Substitutions in a nanobody designed against the DgsA anti-repressor MtfA

The starting design is a 124-residue nanobody (VHH) set against a mostly helical surface of MtfA, a DgsA anti-repressor from Cytophagales. Both the structures and the changes in binding described here are computed by a model, with nothing measured.

Target sequence: MSTLILLGVLILAFALRKNRNFQEYLILKGWRPTLNPAEKELLQKYFEYYRQLSKRDQRLFRYKVHRFRRMTTFIPRQMDEVTDEMQVLISASAVQLTFGFQDVLLDHFENIVVYPDQFFSHAGQRYHKGEVNPAAKAIVLSWKHFVHGYAEQEGVNLGLHEMAHALQLENIIFNDEFGFMEAADLDEWQALASKEMKRMRAGNATFFRAYGATSHTEFFAVAVENFFERPKQFQDHSRSLYSCMSRLLKQDPLILLRSY

Starting nanobody: QVQLVESGGGLVQPGGSLRLSCAASGFRRIIPYFAWFRQAPGKEREGVSWLDDVFPKKTYVDSVKDRFTISRHNANNTVYLQMNMLKPEDTAIYYCAAANKVDDLTDPSEYKYWGQGTQVTVSS

Folding the sequences together gives this model.
């Protein structure tokens, strides 16, 4: 094969690697590694977001969960192991948050530390249910409270909360000027969030739990919890906040999920 | 709409066996906590057995330990209580309870969903 033909093949292969339709074709044809049947059953049994996806999107979701899990180190604390169930379901929460992006993972956060229950945070000098530590490249979760967050849909979801913190940091750490979230949408979000947080602190808005008014980073995480857990109620509360979050995350649960 | 329905109760002689079942419907998600409670005539409701699927564990009150077994159907929200070596003091209405989250597994106030109960009578 001539040097020009080989170079042309390499350039095409690189371009196809970034083409969303081609990559999705490979996944749907079963040419990419994905979750095994037992791991697939964990999602079917325990993960409502996955169940509500189309069959096509379920195949894409399984691939992304498998990929995230392979790129992440799970570290047990005060427990013997982080089981396959825990790894799959925690990975699914990260993929749920990032599902609208073609190629976004939480690459900075190499480690997920899992406690059985709440844990003492040396940084905060108090017990926490979750924590994101960018210096340690770690997301820290209580498994008990992770399960509680996914068992009910009341707008409190520890997994999504901490993954939202990790996503915001990933957007800043990876590209301090040009992240994967559109700058205009981030500016609009900050303006809308400031108005909502002001109303919350004044007692004039109660949809989002009060903790979300403590900082912009906490507001984003609380909003993410409600975007996925109470999307209709969120939209009814504020169409502008809902629409802005949908653009930031590149997904709309009210369209994507079959129950809506 | 969420519903718990118990079945399998009845009359049995001392030393006999019964298998109670609790079918949970209207849940969109697998329920991580189930419990069986019972109430004998003139007595307060008491816990019998608890199922924790967060860290898989089965717990029993001392009076039924080694005689009763709680279990779960592997594909759905159906829970069983196998009751062996039944005694007259096991006579009660048995209630199934479920929760999406608990801090104290044994506290009945933490269980949001309750069945209507099924009568178990142990007499000769």
């Amino acid at each position: 094969m001539s040097t020009l033909i080989l170079l042309g093949v390499l350039i095409l292969a690189f371009a196809l690697r970034k083409n969303r339709n081609f990559q999705e074709y490979l996944i749907l044809k079963g040419w990419r590694p994905t979750l095994n049947p037992a791991e697939k059953e964990l999602l079917q049994k325990y993960f409502e977001y996955y169940r509500q996806l189309s069959k096509r999107d379920q195949r894409l979701f399984r691939y992304k969960v498998h990929r995230f899990r392979r790129m992440t180190t799970f570290i047990p604390r005060q427990m013997d192991e982080v089981t396959d169930e825990m790894q799959v379901l925690i990975s699914a929460s990260a993929v749920q948050l990032t599902f609208g992006f073609q190629d976004v993972l939480l690459d900075h956060f190499e480690n997920i530390v899992v406690y059985p229950d709440q844990f003492f945070s040396h940084a905060g000098q108090r017990y926490h249910k979750g924590e994101v530590n960018p210096a340690a490249k770690a997301i820290v979760l209580s498994w008990k409270h992770f399960v509680h967050g996914y068992a009910e849909q009341e707008g409190v979801n520890l997994g999504l909360h901490e993954m939202a913190h990790a996503l915001q940091l990933e957007n800043i750490i990876f590209n301090d000027e040009f992240g994967f979230m559109e700058a205009a949408d981030l500016d609009e979000w900050q303006a809308l969030a400031s108005k909502e947080m002001k109303r919350m602190r004044a007692g004039n808005a109660t949809f989002f739990r009060a903790y979300g008014a403590t900082s912009h980073t906490e507001f984003f995480a609380v909003a993410v919890e409600n975007f996925f857990e109470r999307p209709k109620q969120f939209q009814d509360h504020s169409r502008s906040l809902y629409s802005c979050m949908s653009r930031l995350l590149k997904q709309d649960p009210l369209i994507l999920l079959r129950s809506y | 709409q969420v519903q718990l329905v118990e079945s399998g109760g009845g009359l049995v002689q001392p030393g006999g066996s019964l298998r109670l079942s609790c079918a949970a419907s209207g849940f969109r998600r697998i329920i991580p906590y189930f419990a069986w409670f019972r109430q004998a005539p003139g007595k307060e409701r008491e816990g019998v057995s608890w199922l924790d699927d967060v860290f898989p564990k089965k717990t029993y009150v001392d009076s039924v330990k080694d005689r009763f077994t709680i279990s779960r159907h592997n594909a759905n929200n159906t829970v069983y209580l196998q009751m062996n070596m039944l005694k007259p003091e096991d006579t009660a209405i048995y209630y199934c309870a479920a929760a999406n989250k608990v801090d104290d597994l044994t506290d009945p106030s933490e269980y949001k969903y309750w069945g209507q109960g099924t009568q178990v009578t142990v007499s000769s």

Numbering runs sequentially along each chain, without an antibody scheme. The nanobody's CDR1, from Arg28 to Tyr33, lies across the target's Lys45 to Arg51 and Val147 to Gln153 stretches. In CDR2, Val54 and Phe55 sit by target Trp143. CDR3 supplies salt bridges, from Lys101 to target Glu152 and from Asp103 to target Lys144. Each candidate is built from and compared with the reference, the best design up to that point.

1. This candidate has two CDR1 substitutions, leucine in place of Ile30 and tryptophan in place of Tyr33. Ile30 rests against target Lys45 and Tyr46, while Tyr33 lies against target His148 and hydrogen bonds to it. Predicted binding is weaker, and the model cannot place the nanobody reliably. Altered branching at 30 or a bulkier ring at 33 could be responsible, but the pair cannot be separated here.

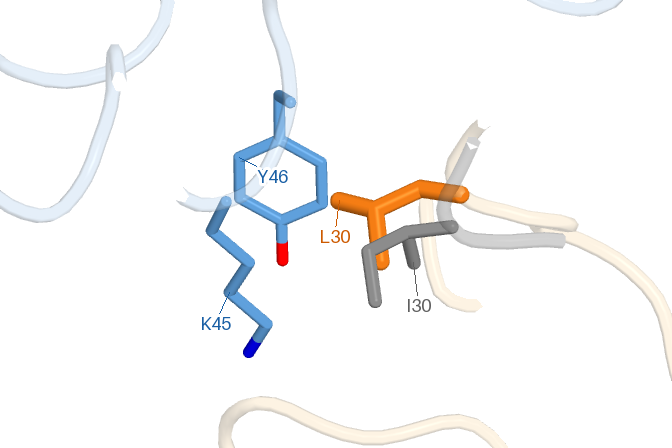
Leucine in place of Ile30 near target Lys45 and Tyr46, laid onto the earlier design's pose, with the old side chain gray, the new one orange and target residues blue. Each close-up shows one of several predicted models, with close polar atoms joined by dashes; the discussion ignores those that don't recur across predictions.

2. CDR2 gets tryptophan in place of Val54, which touches target Lys144 and Val147 and makes a backbone hydrogen bond to Trp143. The substitution is predicted to impair binding. No dependable pose emerges. Valine sits close against the helix, so an indole probably needs more room than is available.

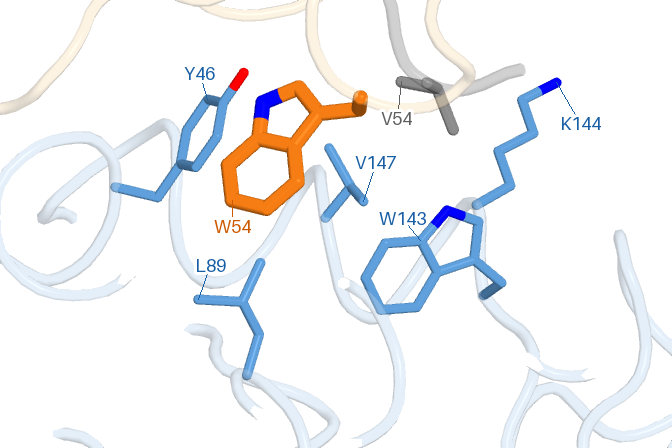
Tryptophan in place of Val54, with target Tyr46, Trp143, Lys144 and Val147.

3. In CDR3, alanine goes in place of Asn100, which lies against target Ala151 and Glu152. Predicted binding is stronger, and this becomes the reference. Alanine keeps the same neighbors, so the contacts alone do not explain the gain. Possibly a methyl group fits beside Ala151 without the cost of partly burying a polar amide.

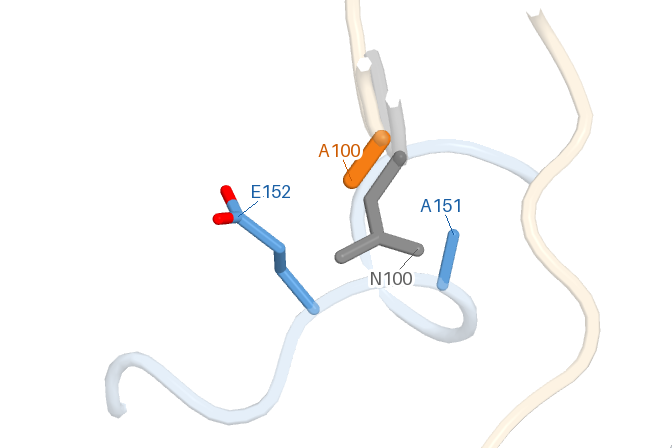
Alanine in place of Asn100, with target Ala151 and Glu152.

4. Next comes lysine in place of Arg29. In the reference, this CDR1 arginine forms salt bridges with target Glu48 and Glu229, hydrogen bonds to the backbone of Tyr150 and Glu152, and touches Tyr150, Ala151 and Gln153. The change is expected to hurt. Lysine keeps the backbone hydrogen bonds and nearby packing but loses both salt bridges. Charge alone seems insufficient: arginine's longer, forked end can engage more partners at once.

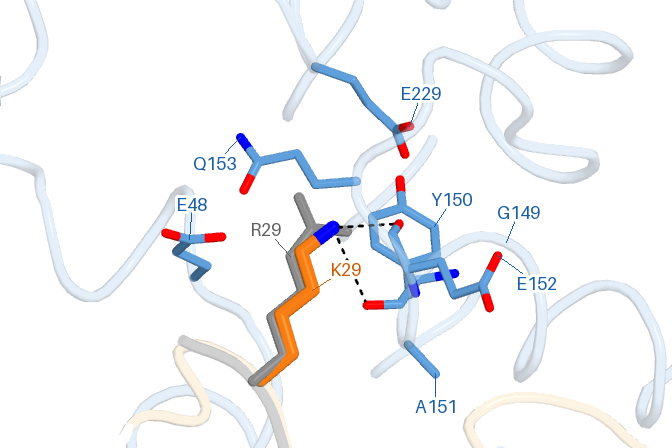
Lysine in place of Arg29, with target Glu48, Glu229 and the Gly149 to Gln153 stretch.

5. Here the substitution is leucine in place of Tyr33, the CDR1 ring that both touches and hydrogen bonds to target His148. Predicted binding is much weaker, and the nanobody's position becomes uncertain. Leucine offers neither a flat aromatic face nor a hydroxyl, and the histidine may need both.

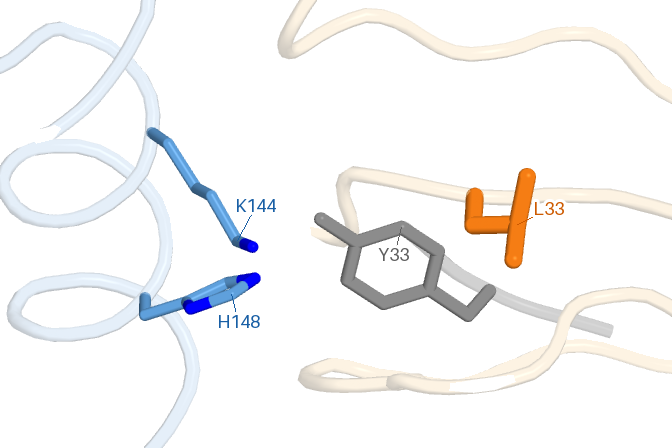
Leucine in place of Tyr33, with target Lys144 and His148.

6. This candidate puts lysine in place of Ala100, against target Ala151 and Glu152. It is predicted to destabilize the complex greatly, with no trustworthy pose. A nearby glutamate might seem to invite lysine, but the nanobody's Lys101 already pairs with it. Given the earlier gain from alanine, the likelier reading is that this spot has little room.

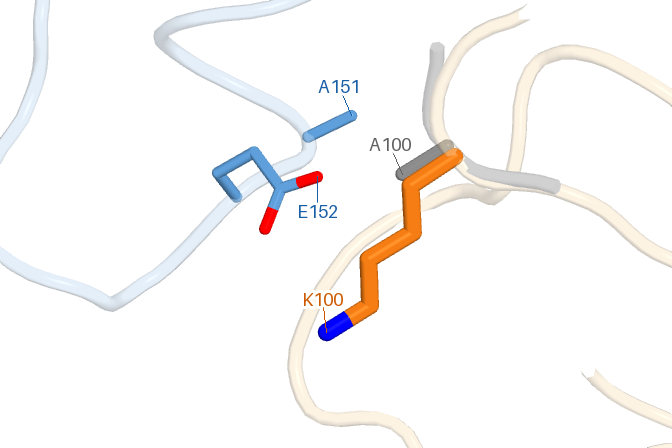
Lysine in place of Ala100, with target Ala151 and Glu152.

7. Threonine goes in place of Arg28 in CDR1. The arginine lies along target Glu48 in a salt bridge, hydrogen bonds to Gln153, and makes a backbone hydrogen bond to Arg51. The substitution is expected to hurt badly. The model finds no convincing placement, plausibly because a short, neutral side chain cannot replace the pairing with Glu48.

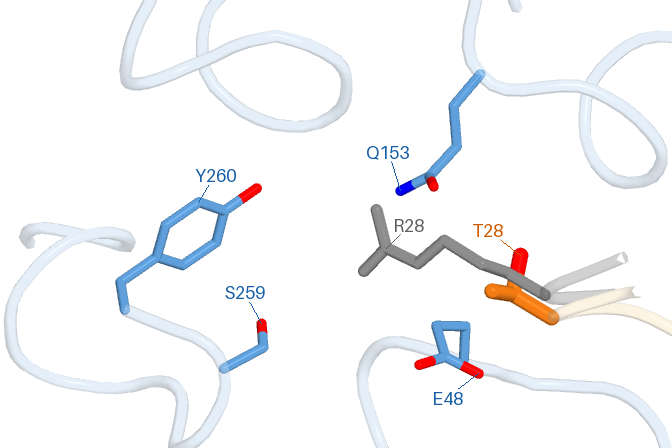
Threonine in place of Arg28, with target Glu48, Gln153, Ser259 and Tyr260.

8. Two CDR1 substitutions come together, tryptophan in place of Pro32 and leucine in place of Tyr33. The proline nestles against target Val147 and Ala151, and the tyrosine engages His148. Predicted binding is far weaker, without a settled pose. Tryptophan could crowd the helix, but Leu33 alone already gives a large predicted loss, so this says little about position 32.

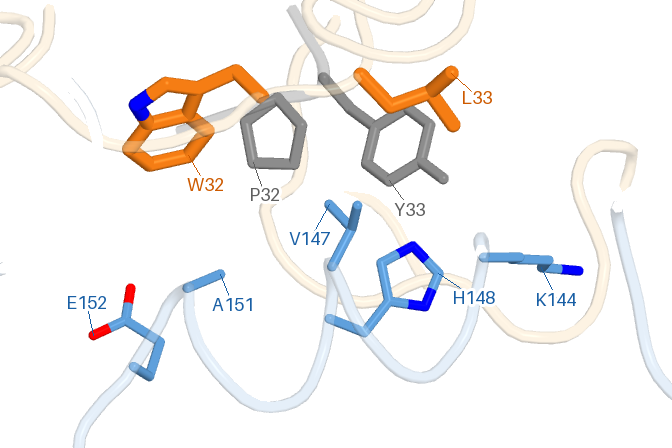
Tryptophan in place of Pro32 and leucine in place of Tyr33, with target Val147, His148 and Ala151.

9. Now it is valine in place of Arg28, the partner of target Glu48, Arg51 and Gln153. This is predicted to impair binding severely, and the pose is unresolved. Valine resembles threonine in shape but has no hydroxyl. Their similar outcomes suggest that what counts is the missing reach and charge of arginine.

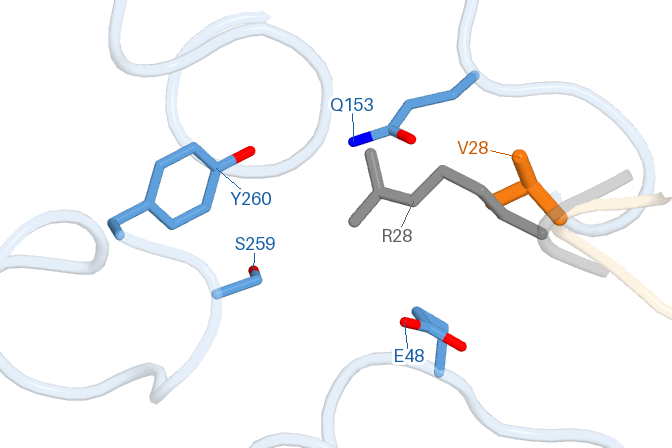
Valine in place of Arg28, with target Glu48, Gln153, Ser259 and Tyr260.

10. The candidate has tyrosine in place of Phe27, a CDR1 residue with no consistent target contact. The substitution is predicted to improve binding and is carried forward. Tyr27 hydrogen bonds to the backbone of target Ala151 and touches Gln153. Nanobody Arg28 gains a backbone hydrogen bond to Gln153, while Arg29 stops touching it. The added hydroxyl probably anchors a ring that previously had no partner.

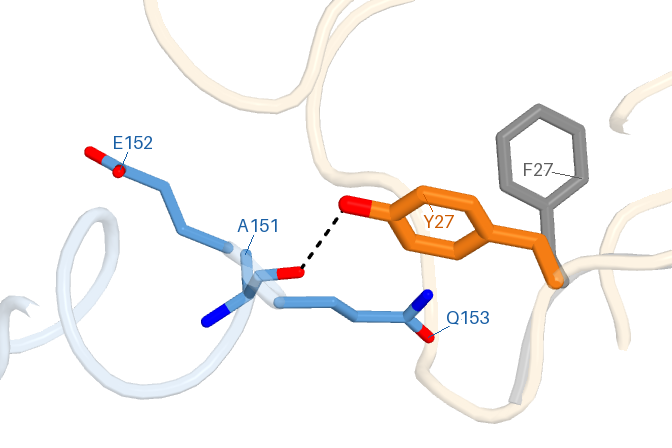
Tyrosine in place of Phe27, with target Ala151, Glu152 and Gln153.

11. This one combines proline in place of Arg28 with asparagine in place of Ala100. Arg28 pairs with target Glu48 and makes backbone hydrogen bonds to Arg51 and Gln153; Ala100 touches Ala151 and Glu152. Predicted binding is much weaker. Proline only grazes Glu48 and Arg51, and packing loosens at nanobody Tyr27 and Ala75. Asn100 keeps its neighbors and adds a hydrogen bond to Glu152, which does not compensate. Both substitutions may contribute, since one removes a salt bridge and the other reverses an earlier gain.

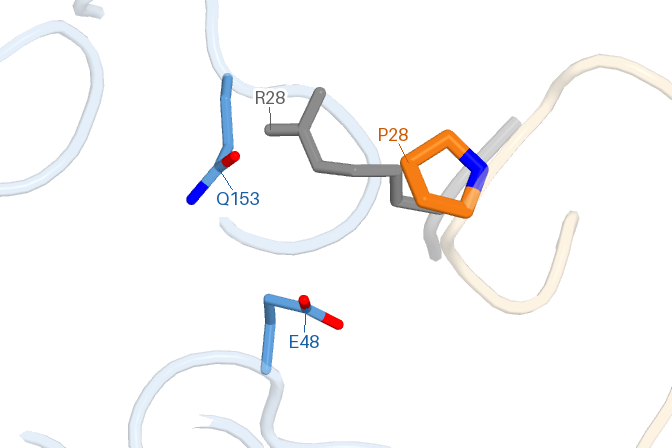
Proline in place of Arg28, with target Glu48 and Gln153.

12. Here asparagine goes in place of Tyr27 and aspartate in place of Phe55. Tyr27 contacts target Ala151 and Gln153, while Phe55, in CDR2, rests on Pro116 and Trp143. The pair is predicted to destabilize the complex sharply, and no reliable pose remains. Asparagine may be too short to reach Ala151, and aspartate brings charge to a hydrophobic patch, though neither effect is isolated.

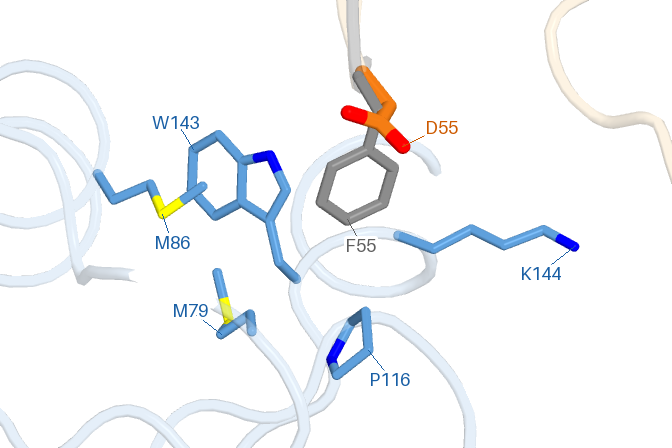
Aspartate in place of Phe55, laid onto the earlier design's pose, with target Met86, Pro116 and Trp143.

13. The substitutions are leucine in place of Arg28, which pairs with target Glu48, and alanine in place of Phe55, which covers target Pro116 and Trp143. Together they are expected to hurt a great deal, and the model cannot settle on a placement. Leucine cannot form a salt bridge, and alanine offers little hydrophobic surface. Since other replacements of Arg28 are costly alone, the share due to position 55 is unknown.

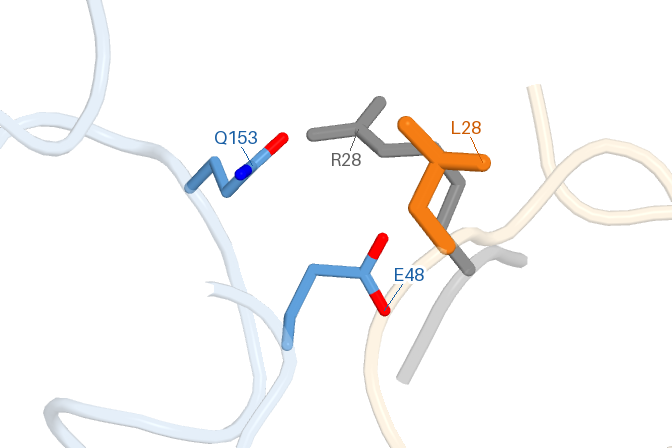
Leucine in place of Arg28, with target Glu48 and Gln153.

14. Threonine in place of Arg28 returns, now with Tyr27 next door and the arginine contacting target Glu48, Arg51 and Gln153. Predicted binding is far weaker. This time there is a pose to inspect, and threonine keeps only the backbone hydrogen bond to Arg51. Nanobody Tyr27 loses its contacts with Ala151 and Gln153, and Arg29 loses its salt bridge to Glu48, although it now touches Gln153. Arg28 therefore seems to hold its neighbors in position too.

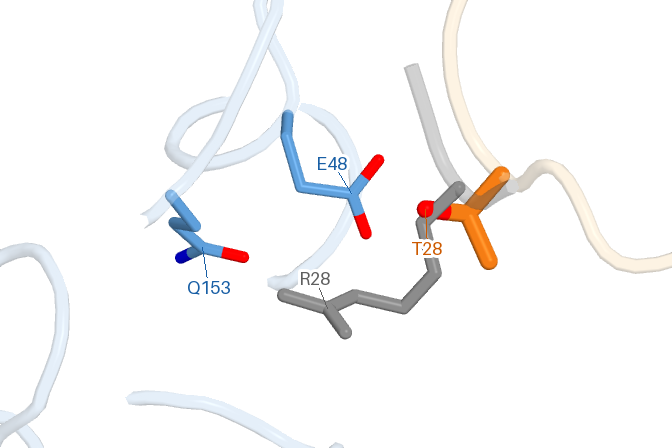
Threonine in place of Arg28, with target Glu48 and Gln153.

15. This candidate carries leucine in place of Ile31 in CDR1 and alanine in place of Val102 in CDR3. Ile31 has no lasting target contact, and Val102 only brushes target Lys144 and His148. The pair is predicted to stabilize the complex and becomes the reference. Neither new residue does more at the interface, but nanobody Tyr27 now also rests against Ala151. A subtle resettling of the loops is plausible, and neither substitution can take the credit alone.

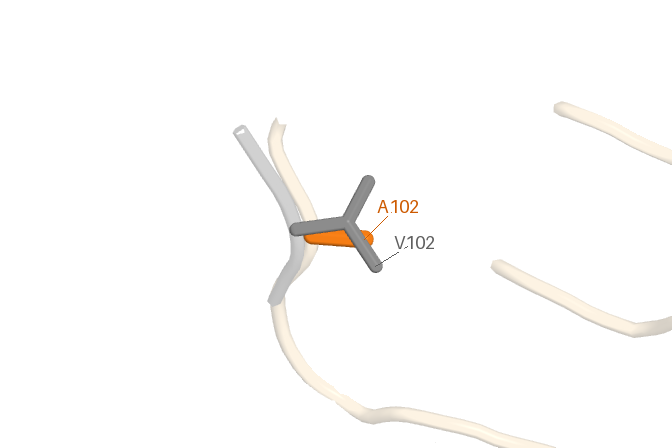
Alanine in place of Val102, with no target residue close enough to be drawn.

16. Tryptophan goes in place of Tyr33, the partner of target His148, this time as a single substitution. It is predicted to impair binding heavily, leaving the pose uncertain. With leucine also disfavored, neither hydrophobicity nor aromatic character seems enough. The site appears to suit tyrosine's particular size and hydroxyl position.

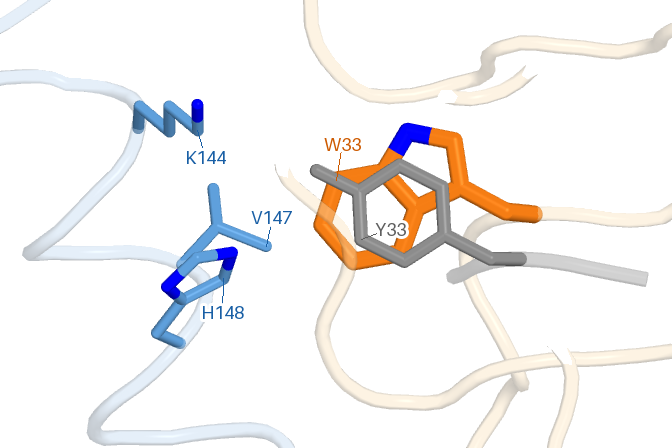
Tryptophan in place of Tyr33, with target Lys144, Val147 and His148.

17. The substitution is methionine in place of Phe34, a CDR1 residue with no regular target contact. Predicted binding is essentially unchanged, and the reference stays. Methionine does not engage the target either. In the framework, Asn74 gains a backbone hydrogen bond to target Lys45 as Ala75 loses contact with it. Position 34 probably serves the nanobody's own fold, where either hydrophobic residue may do.

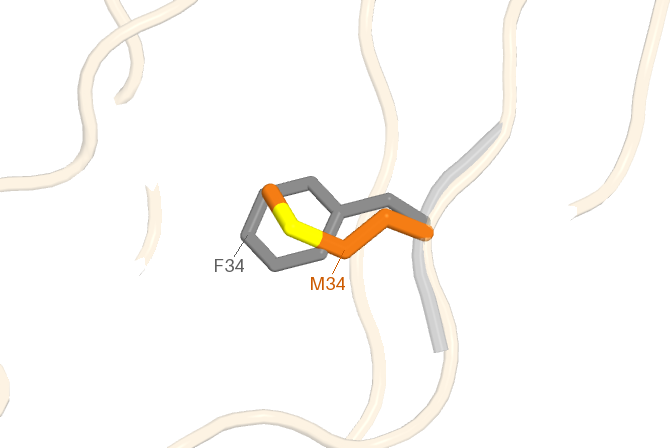
Methionine in place of Phe34, with no target residue close enough to be drawn.

The best design overall is candidate 15, with tyrosine in place of Phe27, leucine in place of Ile31, and alanine in place of both Asn100 and Val102. Its predicted binding is much stronger than the starting design's, and its interface is modelled with confidence.

Final nanobody: QVQLVESGGGLVQPGGSLRLSCAASGYRRILPYFAWFRQAPGKEREGVSWLDDVFPKKTYVDSVKDRFTISRHNANNTVYLQMNMLKPEDTAIYYCAAAAKADDLTDPSEYKYWGQGTQVTVSS

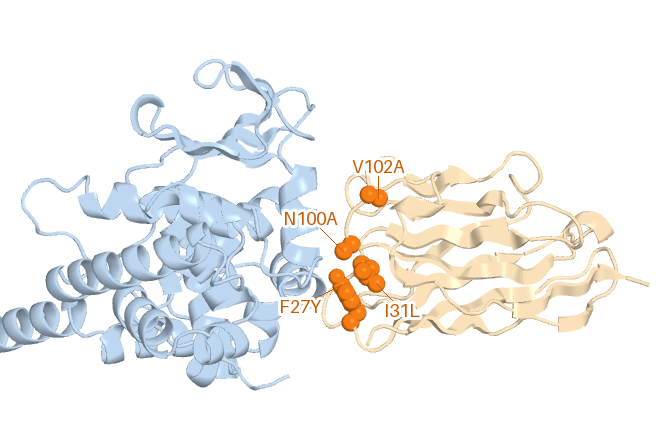
The whole final complex, with the target pale blue, the nanobody pale orange and side chains that differ from the start as orange spheres.

For this target, the predictions favor a CDR1 with arginine at both 28 and 29, the first pairing with target Glu48 and the second with Glu48 and Glu229. They favor tyrosine at 27 to reach the backbone of target Ala151, and tyrosine at 33 against His148. Compact side chains are preferred close to the Trp143 to Ala151 helix, with valine at 54 and alanine at 100. Leu31 and Ala102 are supported only as a pair.

Ile30 against target Tyr46, Pro32 against Val147 and Ala151, and Phe55 on Pro116 and Trp143 supply hydrophobic contact and look worth keeping, although they are only ever changed alongside other residues. CDR3 adds untested salt bridges from Lys101, Asp103 and Lys112 to target Glu152, Lys144 and Glu154, respectively. The predictions argue against neutral residues at 28, lysine at 29, leucine or tryptophan at 33, and long or bulky side chains at 54 and 100.